# Reading side-chain swaps in a minibinder against CheW

The target is the chemotaxis protein CheW from Bacillota.

Target sequence: MSSNQQSHPILNHQLMNASRDNQFVTFQVGEEFYGIEIMIVQEIIRYKKPTRVFNTPPVIKGVINFRGDIIPIIDMNIKFKLPPKEYDEYTVVIVVEVKGKTMGIIVDRISDILTFEKEEIKVVDNELAEDMKTNYLRGLVDTDDRVIMLLDPFKLLSFEELNQITEMTENEADTDKTEK

Starting minibinder: QRRKGPPGDKTRYLIQFQKGEYKTIAFVEADTVGAYRSDEEENPELDREAWRLVERLVEETDENTTAEEAAELLKRLMEEAGFEVLANVRFPN

Folding the sequences together gives this model.
């Protein structure tokens, strides 16, 4: 059965069973709006200062214990090379999981839950773009109010960055507390 | 906030509510519920009201209440308080 009743999101969700590949949670970083697929979201929590790890890139604010696992927390303002911003009561961490890798992203404010059909998403050619943000995008959507930049969370940390964090975490776990 | 729910219930809900121009997003699962401001402008009165409704959800649920039942109850509590549901997304296990 095919229904075109996009004006009632609750009915669409109920009729679509469990598919979430066209639904996004949106959020603000700096003055721009971004979105990620809801199906990769594990949790949304208020920002709390993570545990700092030595010798990590500044983009990695630290780690937290999430359900027994140590995961990196990434400051999206720093990732996007924006001016420093003080964290406040709107600041949240969105915990996402992609291909068995879990990470938290610090964003300025959560915004909306939106549905975009595939045809509404303008694909970005990252090989031609010089803007560093476009390296992390799967596409763009023009809404009536704003442009929403859809992130590919798999691209936010490179394999090298993930390996560096894993190696540092494993070294700390293997390090004898009696080090000189 | 913490709530208790059935072991093994991995179902989660992300629900957006609106009252006037105020918007908030709730995240509901078997053992956790939270509400997060999504309005650009502060509204301490509505923030407190939404938080109170989350607290009522916690008080009115127990270890036998599934995430689906908790999400349904939260929707009723919020609607009785004059909020409208803008989006309701269920995450499959």
């Amino acid at each position: 059965m095919s229904s075109n009743q996009q004006s009632h999101p609750i009915l669409n969700h109920q009729l679509m069973n469990a598919s979430r590949d066209n639904q996004f949670v949106t959020f603000q970083v700096g003055e721009e709006f971004y979105g990620i697929e809801i199906m990769i979201v594990q949790e949304i929590i208020r920002y709390k200062k993570p545990t700092r790890v030595f010798n990590t890139p500044p983009v990695i604010k630290g780690v937290i214990n999430f359900r027994g696992d140590i995961i990196p927390i990434i400051d999206m303002n720093i990732k996007f090379k924006l001016p420093p911003k003080e964290y406040d009561e709107y600041t949240v961490v969105i915990v996402v999981e992609v291909k068995g890798k879990t990470m938290g992203i610090i964003v300025d404010r959560i915004s909306d839950i939106l549905t975009f059909e595939k045809e509404e998403i303008k694909v970005v050619d990252n090989e031609l773009a010089e803007d560093m943000k476009t390296n992390y995008l799967r596409g763009l959507v023009d809404t009536d109010d704003r442009v929403i930049m859809l992130l590919d969370p798999f691209k936010l940390l490179s394999f090298e960055e993930l390996n560096q964090i894993t190696e540092m975490t494993e070294n700390e776990a293997d390090t004898d507390k009696t080090e000189k | 906030q913490r709530r208790k729910g059935p072991p093994g219930d991995k179902t989660r809900y992300l629900i957006q509510f609106q009252k006037g121009e105020y918007k908030t997003i709730a995240f509901v699962e078997a053992d956790t519920v939270g509400a997060y401001r999504s309005d650009e402008e502060e509204n301490p009165e509505l923030d407190r009201e939404a938080w109170r409704l989350v607290e009522r959800l916690v008080e009115e649920t127990d270890e036998n209440t599934t995430a689906e039942e908790a999400a349904e109850l939260l929707k009723r509590l919020m609607e009785e308080a004059g909020f409208e549901v803008l989006a309701n997304v269920r995450f499959p296990n």

Every structure and outcome here is a computed prediction, and none has been tested by experiment.

## The binder's strands and their neighbours

What happens when binder swap E29R reverses a charge on strand 2? The candidate outperforms the start in silico by a wide margin and becomes the incumbent, the design on which the next swaps are made. E29 forms a salt bridge with target R67 but lies near the negative target E43. R29 instead rests against R67, despite their shared positive charge.

Elsewhere in the binder, D31 gains a salt bridge to target R67, R2 approaches that same arginine, P92 meets target M39, and Q16 loses a hydrogen bond to the backbone of target I113. The gain may come from relieving repulsion with E43 while D31 takes over the pairing with R67.

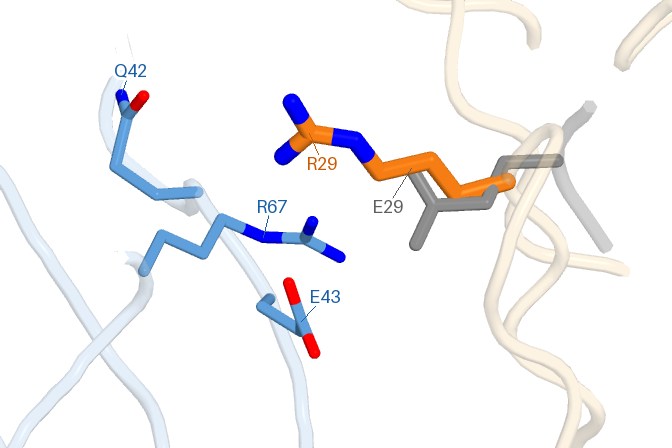
Binder swap E29R beside target Q42, E43 and R67, with the old side chain gray, the new one orange and the target's residues blue. The close-ups each come from a single predicted structure, whose polar contacts are dashed; the discussion ignores those that don't recur across predictions.

How does R37I, on binder strand 3, compare? It ranks lower than the incumbent. Both side chains lie against target Y90, and binder S38 loses its backbone hydrogen bond to target R109. These contacts alone do not establish the cause.

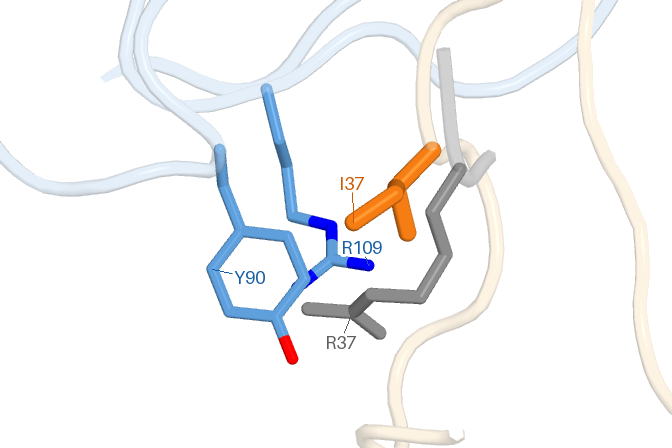
Binder swap R37I with target Y90 and R109.

What follows when F27M puts a flexible chain in place of a ring on binder strand 2? The ranking is about level, so F27 stays. The ring touches target Q42 and E43, and methionine reaches V41 and I44 as well. Binder R29 gains a hydrogen bond to the backbone of target Q42, while binder P92 leaves target M39. Wider contact brings no net advantage here.

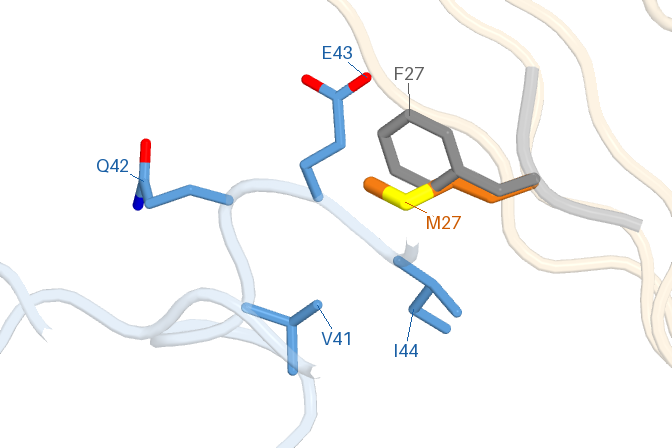
Binder swap F27M with target V41, Q42, E43 and I44.

What does the larger side chain of A87L do on binder strand 4? The modelled interface deteriorates sharply. Alanine sits against target M16 and I113, whereas leucine meets L11 and I113. Binder Q16 also loses its hydrogen bond to the backbone of target S111, and binder P92 parts from target M39. The extra bulk probably disturbs how the binder's sheet settles on the target.

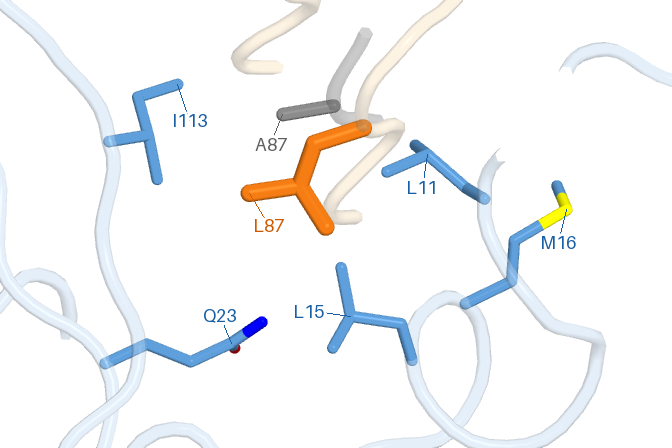
Binder swap A87L with target L11, L15, M16, Q23 and I113.

How do K23H and R29E fare together on binder strand 2? The candidate is far inferior by the score. In the incumbent, K23 forms a salt bridge with target D112 and R29 leans on target R67. The candidate cannot be placed reliably on the target, so its contacts are unknown. Undoing E29R plausibly contributes, but the effect of K23H cannot be separated out.

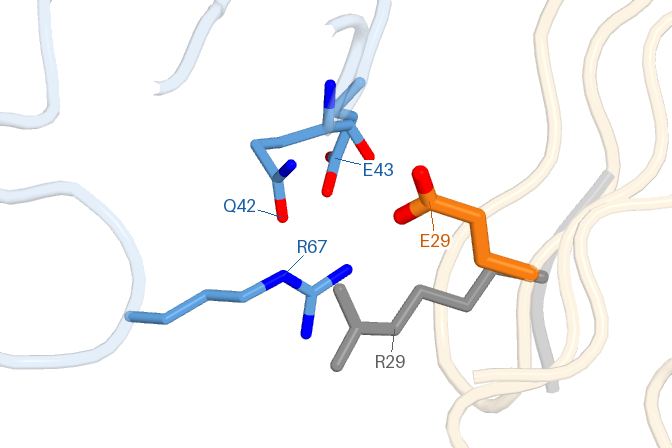
Binder swap R29E, with the candidate laid onto the earlier design's pose, beside target Q42, E43 and R67.

Does trimming a carbon from binder strand 1 with I15V matter? The candidate underperforms in silico. Either side chain only grazes target I113, although the contact between binder P92 and target M39 disappears. The direct contacts explain little, and a change in the binder's own packing is one possibility.

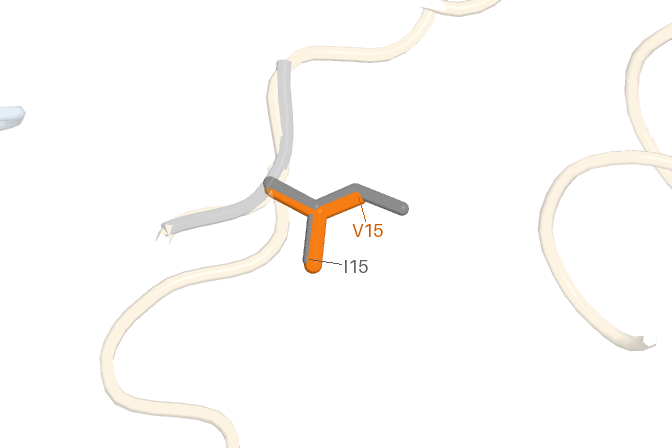
Binder swap I15V, with the old binder laid onto the new pose and no target residue near enough to draw.

What if the binder loop swap R2E accompanies F27M? The modelled interaction gets weaker. R2 lies near the like-charged target R67, while E2 has no lasting contact with the target. M27 keeps target E43 but not Q42, binder R29 gains a hydrogen bond to the Q42 backbone, and binder P92 loses target M39. Since F27M alone is neutral, R2E or its combination with M27 is the likely cause. Removing an apparent repulsion does not always help.

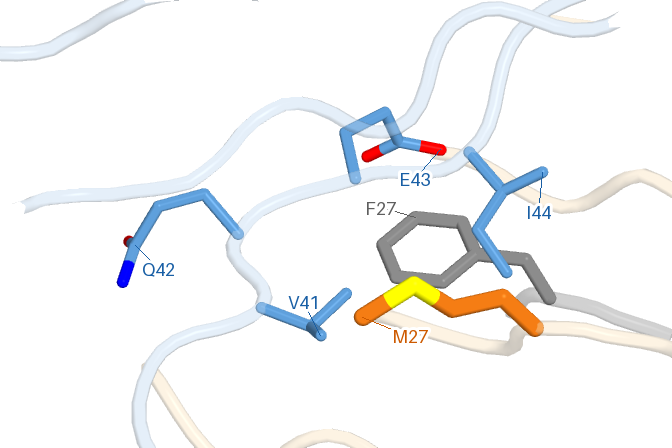
Binder swap F27M in the paired candidate, with target V41, Q42, E43 and I44.

What comes of R37P, which brings proline to binder strand 3? It ranks higher and joins E29R in the incumbent. Proline keeps the contact that arginine makes with target Y90. Binder S38 loses its backbone hydrogen bond to target R109, just as with isoleucine, so that loss cannot explain the opposite outcomes. Proline's ring may hold the backbone in a shape that suits this site.

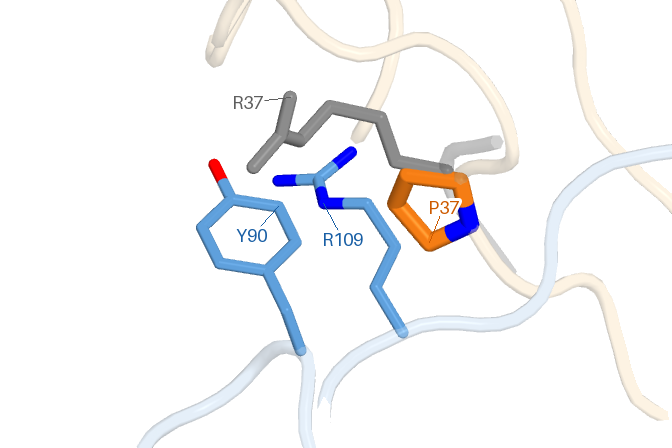
Binder swap R37P with target Y90 and R109.

How does the interface respond to Q16Y on binder strand 1? The modelled interaction becomes much weaker. Q16 makes hydrogen bonds to target D112 and to the backbone of target S111 and I113. With tyrosine, no dependable arrangement of the complex emerges. A bulky ring probably cannot reproduce the geometry of the glutamine amide, which both donates and accepts hydrogen bonds.

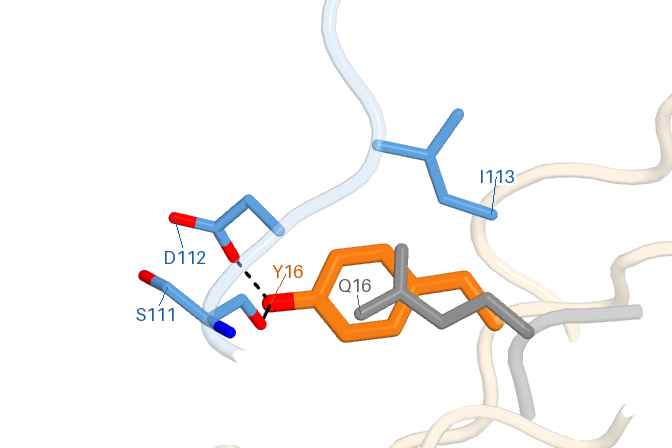
Binder swap Q16Y with target S111, D112 and I113.

## Strand 4, strand 2 and the contacts with target Y90

What is the effect of adding a negative charge to binder strand 4 with N88E? The ranking hardly moves, and N88 is retained. Asparagine only brushes target H13, Q14 and M16, and glutamate is similarly peripheral beside N12 and H13. Neither seems to contribute much.

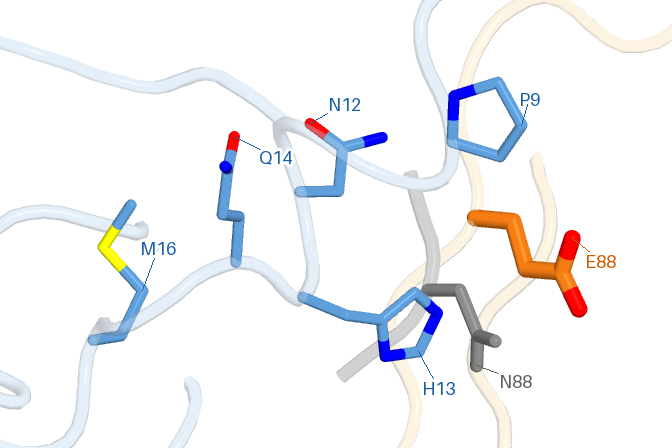
Binder swap N88E with target P9, N12, H13, Q14 and M16.

Where does a candidate with E42P in a binder loop and F91I on strand 4 stand? It is superior by the score, and both swaps pass into the incumbent. P42 lies against target Y90, as E42 does. F91 touches target I38, while I91 reaches both I38 and M39. A stiffer loop and a closer hydrophobic fit are both plausible reasons, but neither swap is tested alone.

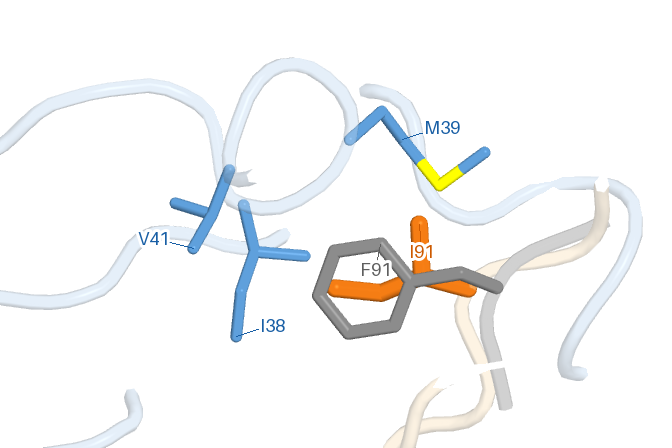
Binder swap F91I with target I38, M39 and V41.

What happens when F27N puts a small polar group on binder strand 2? The modelled interface deteriorates. Asparagine keeps the ring's contact with target E43, gives up Q42 and hydrogen-bonds to the backbone of target I44. Binder L14 gains target V41, and binder R29 gains target E43 and a hydrogen bond to the Q42 backbone, but binder R12 loses its hydrogen bond to Q42. Given that methionine is tolerated, the position seems to favor a sizeable nonpolar side chain.

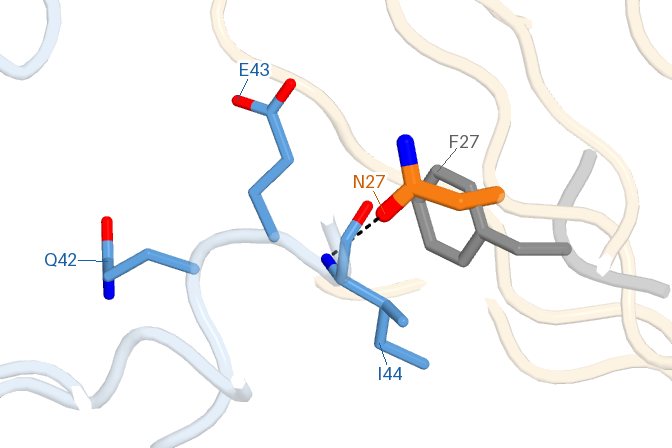
Binder swap F27N with target Q42, E43 and I44.

How does leucine compare with proline in binder swap P37L? It ranks lower. Contact with target Y90 persists, binder E40 gains packing and a salt bridge with target R109, and binder R90 comes near the like-charged target R20. Every residue tried at binder position 37 touches Y90, which suggests that proline's advantage lies in backbone shape.

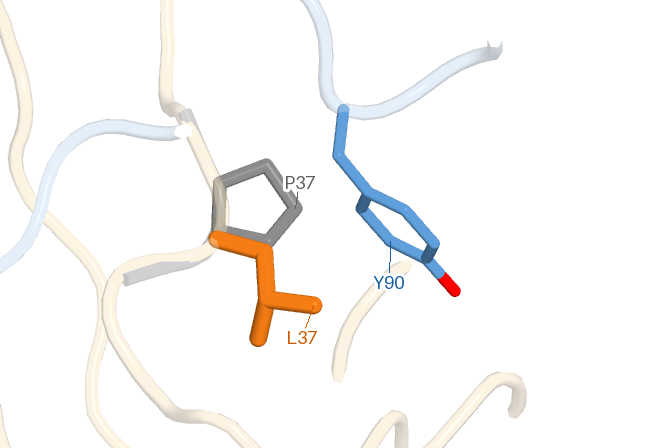
Binder swap P37L with target Y90.

## Strand 3 and its flanking loops

What does D31L do by making a charged binder loop residue nonpolar? The candidate underperforms the incumbent in silico. D31 forms a salt bridge with target R67, whereas leucine finds no stable partner on the target. This supports the idea that the charge pair appearing with E29R is useful.

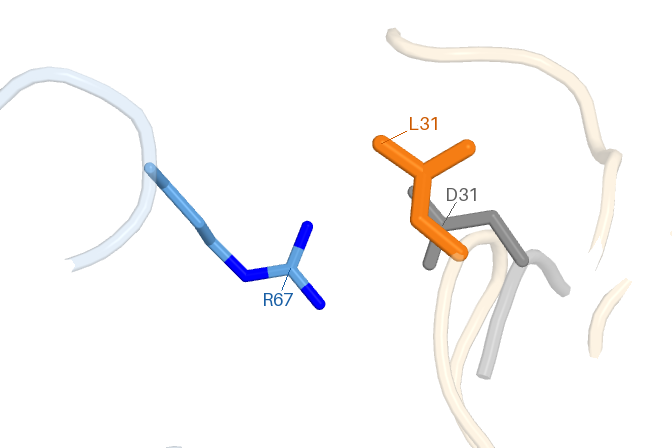
Binder swap D31L with target R67.

Does removing a hydroxyl from binder strand 3 with Y36F make a difference? The modelled interaction is essentially unchanged, and Y36 stays. Phenylalanine loses the hydrogen bond to the backbone of target I44 but still nestles against target I44, I45, R46 and V92. The ring's packing appears to matter more than the hydroxyl.

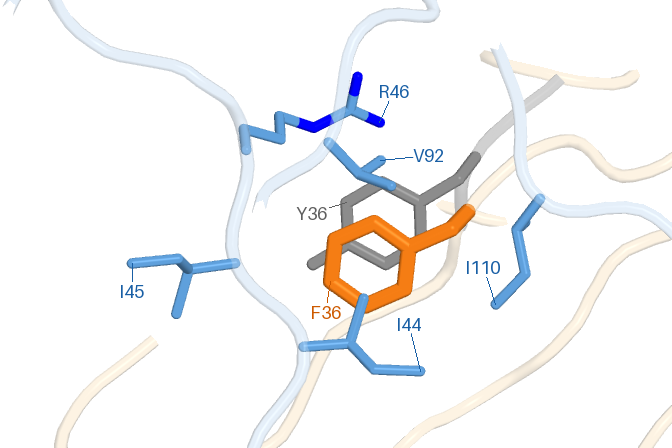
Binder swap Y36F with target I44, I45, R46, V92 and I110.

What results from pairing S38T and E40N in the following binder loop? The candidate roughly ties with the incumbent, and neither swap is kept. T38 preserves serine's packing against target I110 and S111 but lacks its hydrogen bond to the S111 backbone. E40's salt bridge with target R146 gives way to faint contact between N40 and target Q28 and R109. These polar links look dispensable, though the swaps could offset each other.

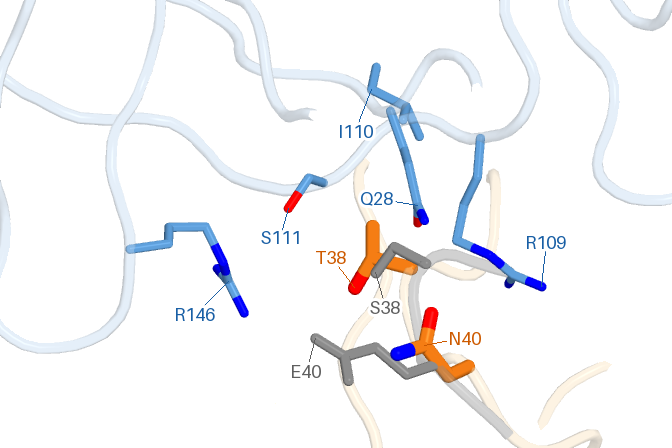
Binder swaps S38T and E40N with target Q28, R109, I110, S111 and R146.

## The whole interface

The best design overall carries E29R, R37P, E42P and F91I. It ranks far higher than the start, and its interface is predicted with confidence.

Final sequence: QRRKGPPGDKTRYLIQFQKGEYKTIAFVRADTVGAYPSDEEPNPELDREAWRLVERLVEETDENTTAEEAAELLKRLMEEAGFEVLANVRIPN

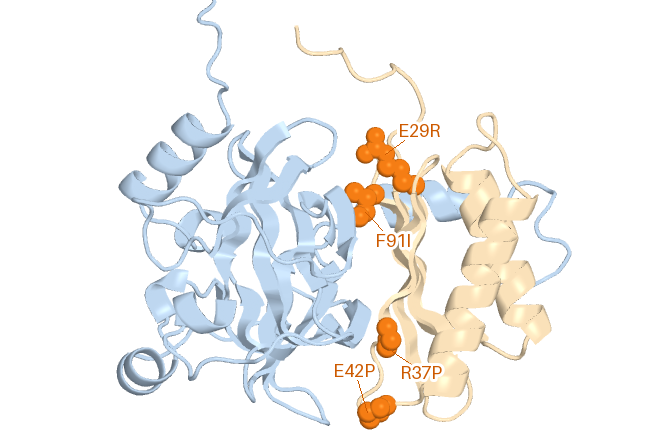
The final complex, with the target pale blue, the binder pale orange and side chains that differ from the start as orange spheres.

The predictions favor a binder that covers CheW's hydrophobic surface with nonpolar side chains. Binder L14 meets target V25, I38 and I44, binder I25 meets target I110 and I113, and binder V89, I91 and P92 gather around target I38 and M39. An aromatic ring suits binder position 36, a large nonpolar residue suits 27, and a small one suits 87.

Around this packing, the favored polar links are binder Q16 to target S111 through I113, and binder D31 to target R67, with arginine at binder position 29. Binder R12 bonds to target V41 and Q42, and binder K23 pairs with target D112, though neither is varied alone. Beside target Y90, the predictions prefer proline at binder position 37, while P42 is supported only together with I91.

On the binder, they disfavor leucine at 87 or 31, tyrosine at 16, glutamate at 29, asparagine at 27, valine at 15, isoleucine or leucine at 37, and probably glutamate at 2.